Engineer: The target is a DUF5640 domain-containing protein from Dyadobacter: MKVKYLLTMILALTIFAVAAKDLKTANDLIGTWKYTVSNVPPEYETGVMTFEEKDNKTTGYLGQQERMEMKELTVDQGKVTFKLDFQGGILTVTMTQDGDKLSGTIVSQDGEFPITAVKEPAK

The starting antibody Fv, numbered sequentially along each chain, is: VH: QLQLQESGPGLVKPSETLTLTCTVSGGSIRYIFQLDVWIRQPPGKGLEWIGHILPSGIAFYNPSLKSRVTVSVDTSKNQFSLKLNSVAATDTALYYCARYGYRGSDLGIAIWGQGTLVTVSS VL: QSALTQPASVSGSPGQSITISCTGTSSDVGYSDYVSWYQQHPGKAPELMIYKVSKRRSGVSDRFSGSKSGNTASLTISGLQAEDEADYYCSSYGRGNRYVFGGGTKLTVL

Structure prediction before any mutation:
């Protein structure tokens, strides 16, 4: 998580500490997410994506064993956007985070595909 | 438009290996969420799925054929292939190559080759 | 590895409606909504008609409709026409990334 977003979350929690105890986890993108893609063959329908923090920068990966790094990842106020070089084409993914849920769209040369994800419990 | 064409021998002797190649031509470039499929139809009988493969090379096979079958892909040539070892008379069939998932909303085997008859003679 | 169960034949007169059943198991037809229907005229390759249980491929007449309940999928053809005379196959894309076809149904238009 970028220092800017972390500081914003810390300040928001201190301001709302009395009223909004659960707000702390609402925008925590870091972790492992199970995704589901609509309107694709079953082999492509589900998978795992992971967001990590390195050197005050968020990095993202698709997959488990052979992970693919997300390109041009941006995270701004719960909007998550990135690109993937996938099977000879470029996927552009735009999602909105609402707590432990992500929802959005994959745009490709083949059209647009809905995507959702749910955060896995921390280990 | 996009076309699939099977090629290979029409006659194969028992116990030998059948190799078929599917060439994809025309129209659109490769589709990101495609599956390349082999299906066969014995004379007078129904359709039987043999196996399918992703552009990554990951393949899935009919359990009844798994010990004898290999499907492969060469994405640089827009080709994919079927190899069936140790053929017998029961492998005589019309062999189709096909593509699953053509253009995002068609979630079935949407594009079929014309089929090639393979006879196993003994 | 059994084929999905379809009636071997069905017949109807022009203008009538008919239904072709496709029965599988919880590992295929009952596993997901990846159920499709194919039409095959003599001497030709199969053509995809219905996918995702009930979605018509572009260009397919609304006389063709699909449905599913439990482990059984159904194809209904209303307003039968002579050109509907063909073989019909259901298919399921099920557990373990296994694709399975039904045994096929010969439709005769009398």
């Amino acid at each position: 998580m970028k220092v800017k977003y972390l500081l914003t979350m810390i300040l928001a929690l201190t301001i709302f500490a009395v009223a909004a105890k659960d707000l702390k986890t609402a925008n925590d993108l870091i972790g492992t997410w199970k995704y589901t893609v609509s309107n694709v063959p079953p082999e492509y329908e589900t998978g795992v994506m992971t967001f990590e923090e390195k050197d005050n920068k968020t990095t993202g990966y698709l997959g488990q064993q052979e992970r693919m790094e997300m390109k041009e990842l941006t995270v701004d106020q719960g909007k998550v956007t990135f690109k993937l070089d996938f099977q000879g084409g470029i996927l552009t993914v735009t999602m909105t985070q609402d707590g432990d849920k992500l929802s959005g769209t994959i745009v490709s040369q083949d059209g647009e595909f809905p995507i959702t994800a749910v955060k896995e419990p921390a280990k | 438009q996009l076309q699939l064409q099977e090629s290979g021998p029409g006659l194969v002797k028992p116990s030998e290996t059948l190799t078929l190649t599917c060439t994809v031509s025309g129209g659109s470039i490769r589709y990101i969420f495609q599956l390349d499929v082999w299906i066969r139809q014995p004379p007078g009988k129904g359709l039987e799925w043999i196996g399918h493969i992703l552009p990554s090379g990951i393949a899935f096979y009919n359990p009844s054929l798994k010990s004898r079958v290999t499907v492969s892909v060469d994405t640089s040539k827009n080709q994919f292939s079927l190899k069936l070892n140790s053929v017998a008379a029961t492998d005589t069939a019309l062999y189709y190559c096909a593509r699953y998932g053509y253009r995002g909303s068609d979630l079935g085997i949407a594009i079929w080759g014309q089929g090639t008859l393979v006879t196993v003679s003994s | 590895q059994s084929a999905l169960t379809q009636p071997a034949s069905v017949s109807g007169s022009p203008g009538q409606s008919i239904t072709i059943s496709c029965t599988g198991t919880s590992s295929d037809v009952g596993y997901s909504d990846y159920v499709s229907w194919y039409q095959q005229h003599p001497g030709k390759a199969p053509e995809l008609m219905i996918y995702k249980v009930s979605k018509r491929r572009s260009g397919v007449s609304d006389r063709f409709s699909g449905s599913k309940s439990g482990n059984t999928a159904s194809l209904t053809i209303s307003g039968l026409q002579a050109e509907d005379e063909a073989d019909y196959y259901c298919s399921s894309y099920g557990r373990g990334n296994r694709y399975v076809f039904g045994g096929g149904t010969k439709l005769t238009v009398l």

Analyst: All structures and effects of edits are inferred from computational predictions, not measured.

Engineer: Heavy-chain Y31, in CDR-H1, rests against target D110. How would Y31->F change the interaction?

Analyst: It is predicted to strengthen it, so this variant becomes the reference, the design that edits build on. F31 only grazes target Q87 and D110, and heavy-chain L107 loses contact with target P41. The contacts don't explain why removing the hydroxyl helps.

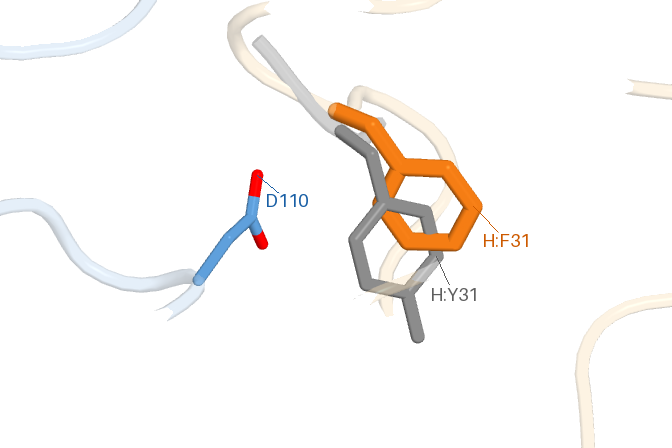
Heavy-chain Y31->F beside target D110, with the old side chain gray, the new one orange and the target blue. These views use one predicted model apiece and draw its polar contacts as dashes; some don't hold up in repeat predictions, and the text doesn't count them.

Engineer: Heavy-chain F60, in CDR-H2, lies against target E43. Is it correct to say that F60->Y outperforms the reference?

Analyst: No, predicted binding is on par, and the reference stays. Y60 meets target E43 much as before, and its hydroxyl appears to add little.

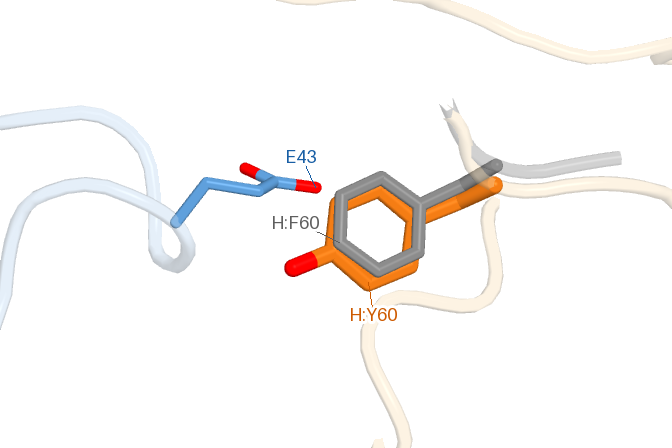
Heavy-chain F60->Y beside target E43.

Engineer: Heavy-chain F60->Y/light-chain G94->A adds an edit at a CDR-L3 position with no stable target contact. Would dropping this variant mean missing a better binder?

Analyst: Yes, it is predicted to bind better, and both edits enter the reference. A94 makes no lasting contact, Y60 only brushes target E43, and light-chain Y99 replaces light-chain Y93 in touching and hydrogen-bonding to that glutamate. Since F60->Y alone changes little, alanine may reshape the loop, perhaps with help from Y60.

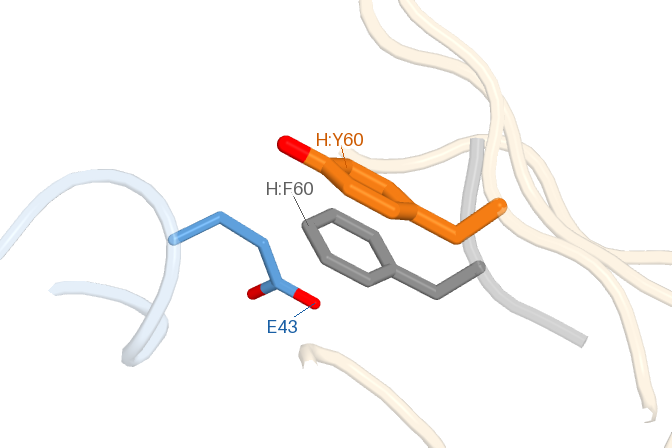
Heavy-chain F60->Y in the paired variant, with target E43.

Engineer: Heavy-chain I32 sits against target F86, G89, L91 and Q109, and light-chain Y93 against target P42. What would heavy-chain I32->V/light-chain Y93->L do to binding?

Analyst: It is expected to weaken it, so neither edit stays. V32 keeps its backbone hydrogen bonds to target Q87 and D110 but loses G89 and Q109, while L93 still meets target P42. Valine may underfill this hydrophobic patch, though either edit could be responsible.

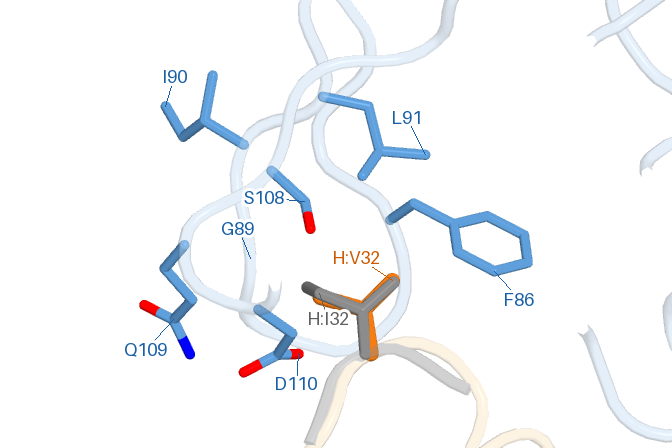
Heavy-chain I32->V among target F86, G89, I90, L91, S108, Q109 and D110.

Engineer: Heavy-chain Q34 hydrogen-bonds through its backbone to target Y44, and heavy-chain L107 covers target N39, V40 and P41. Does Q34->L/L107->Y beat the reference?

Analyst: No, predicted binding is far worse, and the reference stands. L34 retains the backbone bond, but Y107 touches only target N39. The ring may fit this loop poorly, or the antibody may miss the polar glutamine.

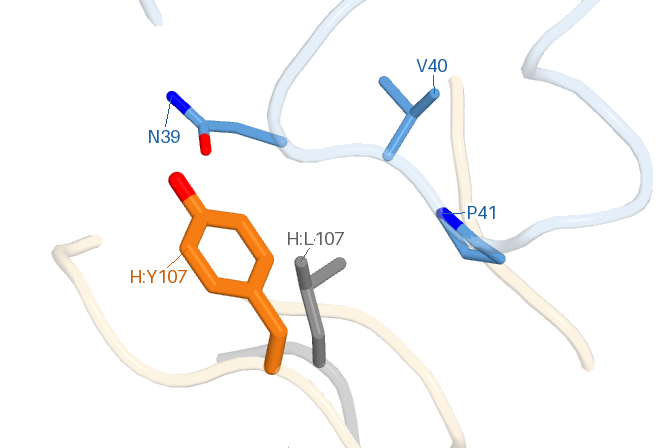
Heavy-chain L107->Y beside target N39, V40 and P41.

Engineer: Neither position in heavy-chain I29->K/A110->S steadily touches the target. Would I miss a better binder by dropping it?

Analyst: Yes, modelled binding improves, and this becomes the reference. Neither new residue makes steady contact either. However, heavy-chain I32 now leans on target D110, heavy-chain Y102 hydrogen-bonds to it, and light-chain Y34 hydrogen-bonds to target E45. An indirect shift of the loops is plausible, from either edit or both.

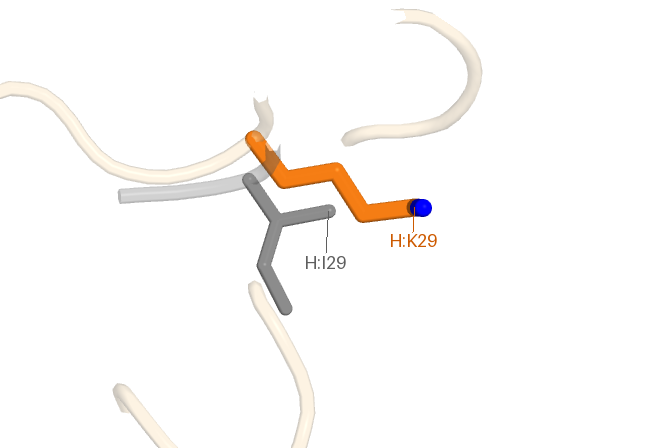
Heavy-chain I29->K, with no target residue near enough to draw.

Engineer: Heavy-chain P55 contacts target Q87, and light-chain N97 skims target E43. How would heavy-chain P55->E/light-chain N97->I affect the interaction?

Analyst: It is predicted to weaken it, so both edits are left out. E55 still meets target Q87 and I97 settles against target P42 and E43, but heavy-chain Y102 loses its bond to target D110 and heavy-chain Y100 leaves target P42. Trading rigid proline for a negative charge near an acidic surface may hurt, though neither edit is isolated.

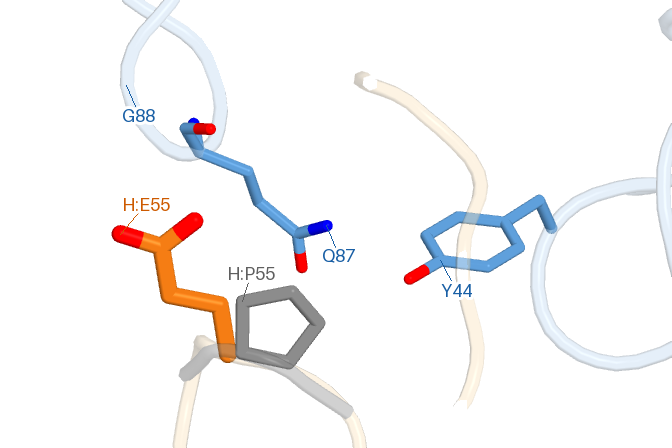
Heavy-chain P55->E near target Y44, Q87 and G88.

Engineer: Heavy-chain F33 nestles among target V40, Y44, F86, L91 and F113. Is it fair to say F33->W outperforms the reference?

Analyst: No, it is predicted to underperform, so F33 stays. W33 keeps those neighbours and adds target P41 and I106. The pocket probably suits phenylalanine already, so the extra contacts may reflect crowding.

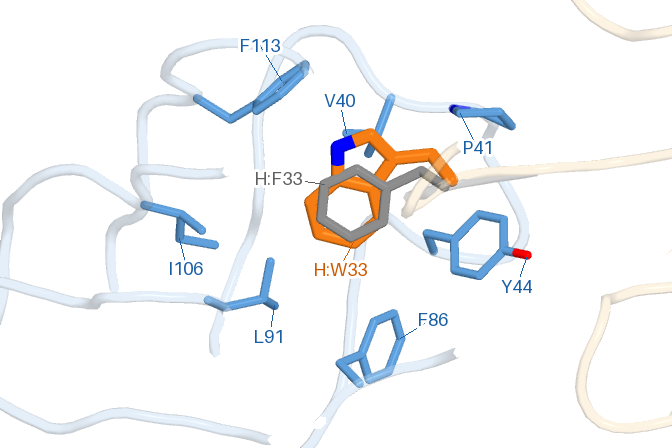
Heavy-chain F33->W among target V40, P41, Y44, F86, L91, I106 and F113.

Engineer: Heavy-chain L35 touches target P41 and E43. If I drop L35->E, do I lose a better binder?

Analyst: No, drop it; predicted binding declines. E35 still reaches target P41 but puts a negative charge beside target E43, which loses its hydrogen bond with light-chain Y99. Repulsion is the likely cause.

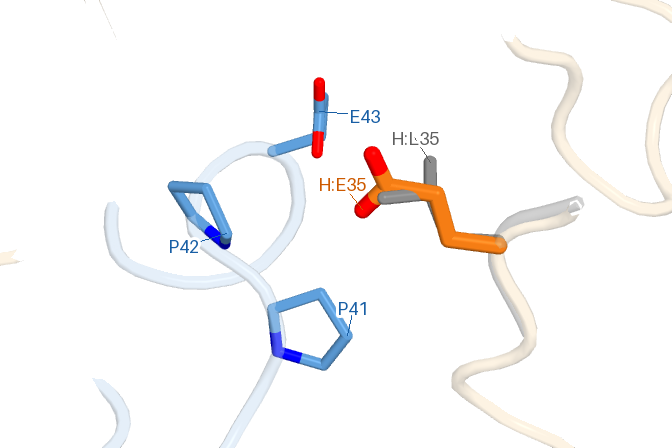
Heavy-chain L35->E beside target P41, P42 and E43.

Engineer: Heavy-chain Y100, in CDR-H3, rests on target P41 and P42. How would Y100->K change binding?

Analyst: It is expected to weaken it greatly, so Y100 stays. The variant has no reliable placement on the target, leaving its contacts uncertain. Aromatic rings stack well on prolines, and a flexible, charged lysine probably cannot supply that flat surface.

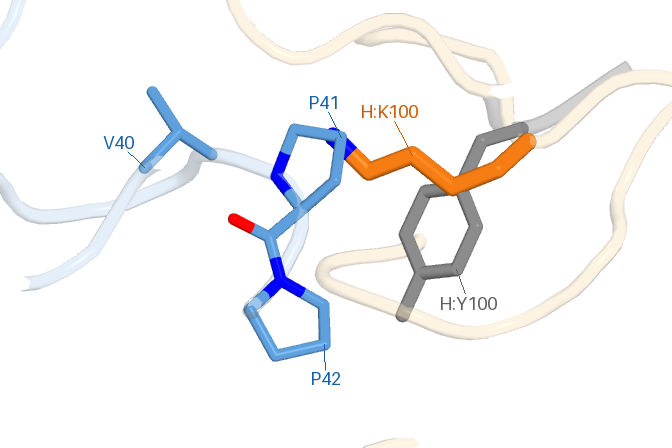
Heavy-chain Y100->K laid onto the reference pose, with target V40, P41 and P42.

Engineer: The backbone of heavy-chain R30 hydrogen-bonds to target Q109. Does R30->K bind better than the reference?

Analyst: No, the two are predicted to be on par, and R30 stays. K30 keeps both the positive charge and the backbone bond, which probably explains the tolerance.

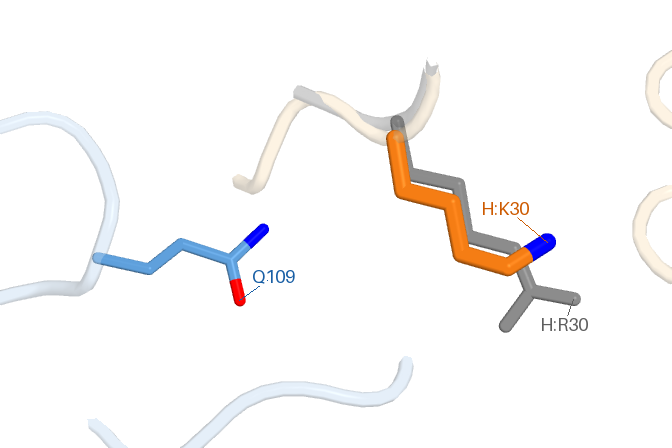
Heavy-chain R30->K beside target Q109.

Engineer: Heavy-chain Y102 touches and hydrogen-bonds to target D110, while heavy-chain G104 has no regular partner. Would skipping Y102->I/G104->N cost me a better binder?

Analyst: No, computed binding is about the same, and the reference holds. I102 lies against target P41, D110 and F113, N104 grazes target N39, and heavy-chain R103 gains hydrogen bonds to the backbones of target N39 and D110. These may offset the lost tyrosine bond.

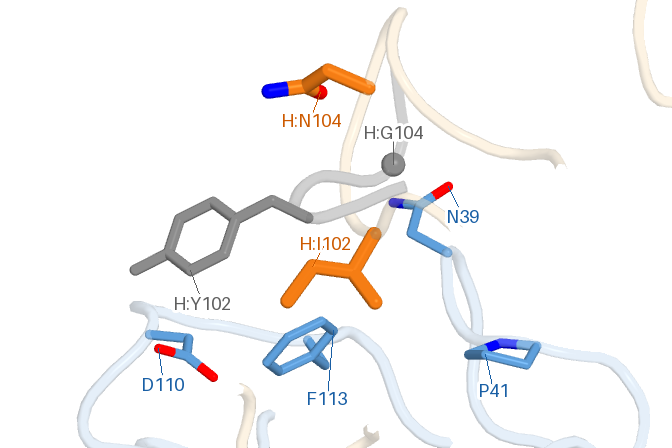
Heavy-chain Y102->I/G104->N, the old binder laid onto the new pose, with target N39, P41, D110 and F113.

Engineer: Heavy-chain L35 meets target P41 and E43. Light-chain Y34 lies on target P42 and E45, hydrogen-bonding to the latter. What would heavy-chain L35->R/light-chain Y34->L do to the interaction?

Analyst: It is predicted to weaken it severely, so neither edit is kept. No dependable bound arrangement emerges. Arginine may be too bulky despite complementing target E43 in charge, and leucine cannot make tyrosine's hydrogen bond, but their effects cannot be separated.

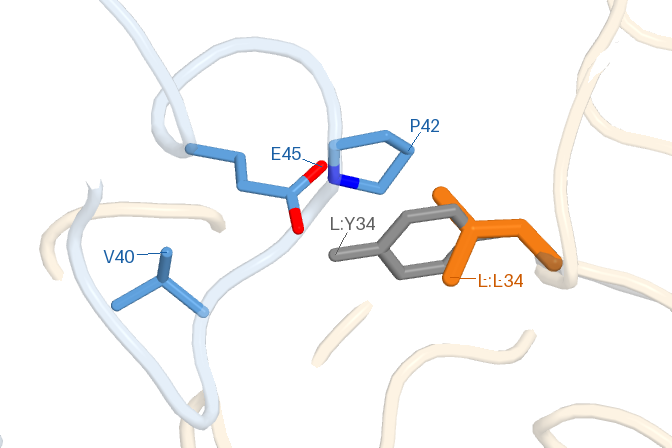
Light-chain Y34->L laid onto the reference pose, with target V40, P42 and E45.

Engineer: Heavy-chain L107 now contacts target N39 and V40, and light-chain N97 just reaches target E43. Does heavy-chain L107->I/light-chain N97->Q outperform the reference?

Analyst: No, predicted binding is comparable, so the reference is unchanged. I107 touches only target N39, and Q97 has no stable contact. Heavy-chain Y107 also keeps only that contact, so losing target V40 is unlikely to explain the earlier steep decline by itself.

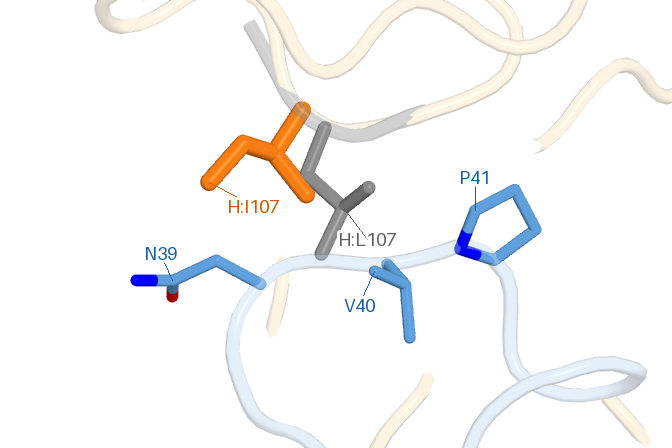
Heavy-chain L107->I beside target N39, V40 and P41.

Engineer: Which design is best overall?

Analyst: The one carrying heavy-chain I29->K/Y31->F/F60->Y/A110->S and light-chain G94->A. It is predicted to bind far better than the start, with a confidently modelled interface.

Its sequence is: VH: QLQLQESGPGLVKPSETLTLTCTVSGGSKRFIFQLDVWIRQPPGKGLEWIGHILPSGIAYYNPSLKSRVTVSVDTSKNQFSLKLNSVAATDTALYYCARYGYRGSDLGISIWGQGTLVTVSS VL: QSALTQPASVSGSPGQSITISCTGTSSDVGYSDYVSWYQQHPGKAPELMIYKVSKRRSGVSDRFSGSKSGNTASLTISGLQAEDEADYYCSSYARGNRYVFGGGTKLTVL

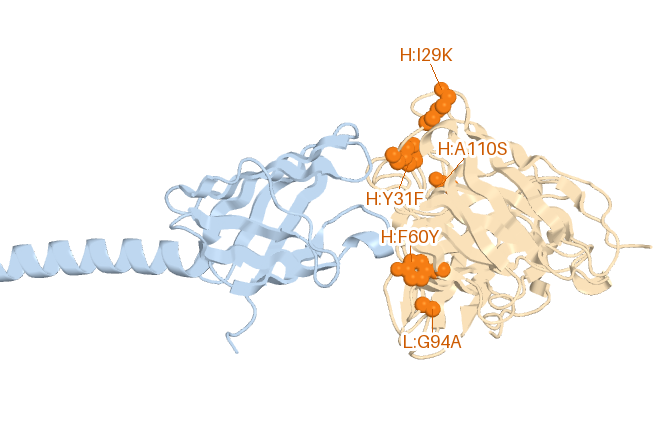
The final complex, target pale blue and binder pale orange, with side chains that differ from the start as orange spheres.

Engineer: What does this target want from a binder?

Analyst: The predictions favor well-sized hydrophobic residues in CDR-H1: heavy-chain I32 against target F86, G89 and L91, F33 in the neighbouring pocket, and L35 beside target P41 and E43. Backbone hydrogen bonds from heavy-chain positions 30, 32 and 34 appear to secure that loop.

They also favor aromatic rings on target P41 and P42, notably heavy-chain Y100 and light-chain Y34, and hydrogen-bond donors for the acids: heavy-chain H52 and light-chain Y99 for target E43, and light-chain Y34 for target E45. Heavy-chain positions 30, 102 and 107 tolerate some substitution, and the predicted gains come from edits at the edge of the interface or outside it.

On the heavy chain, the predictions argue against tryptophan at 33, negative charge at 35 and lysine at 100. Shrinking heavy-chain I32 or replacing heavy-chain P55 or light-chain Y34 also looks risky, though that evidence comes only from paired edits.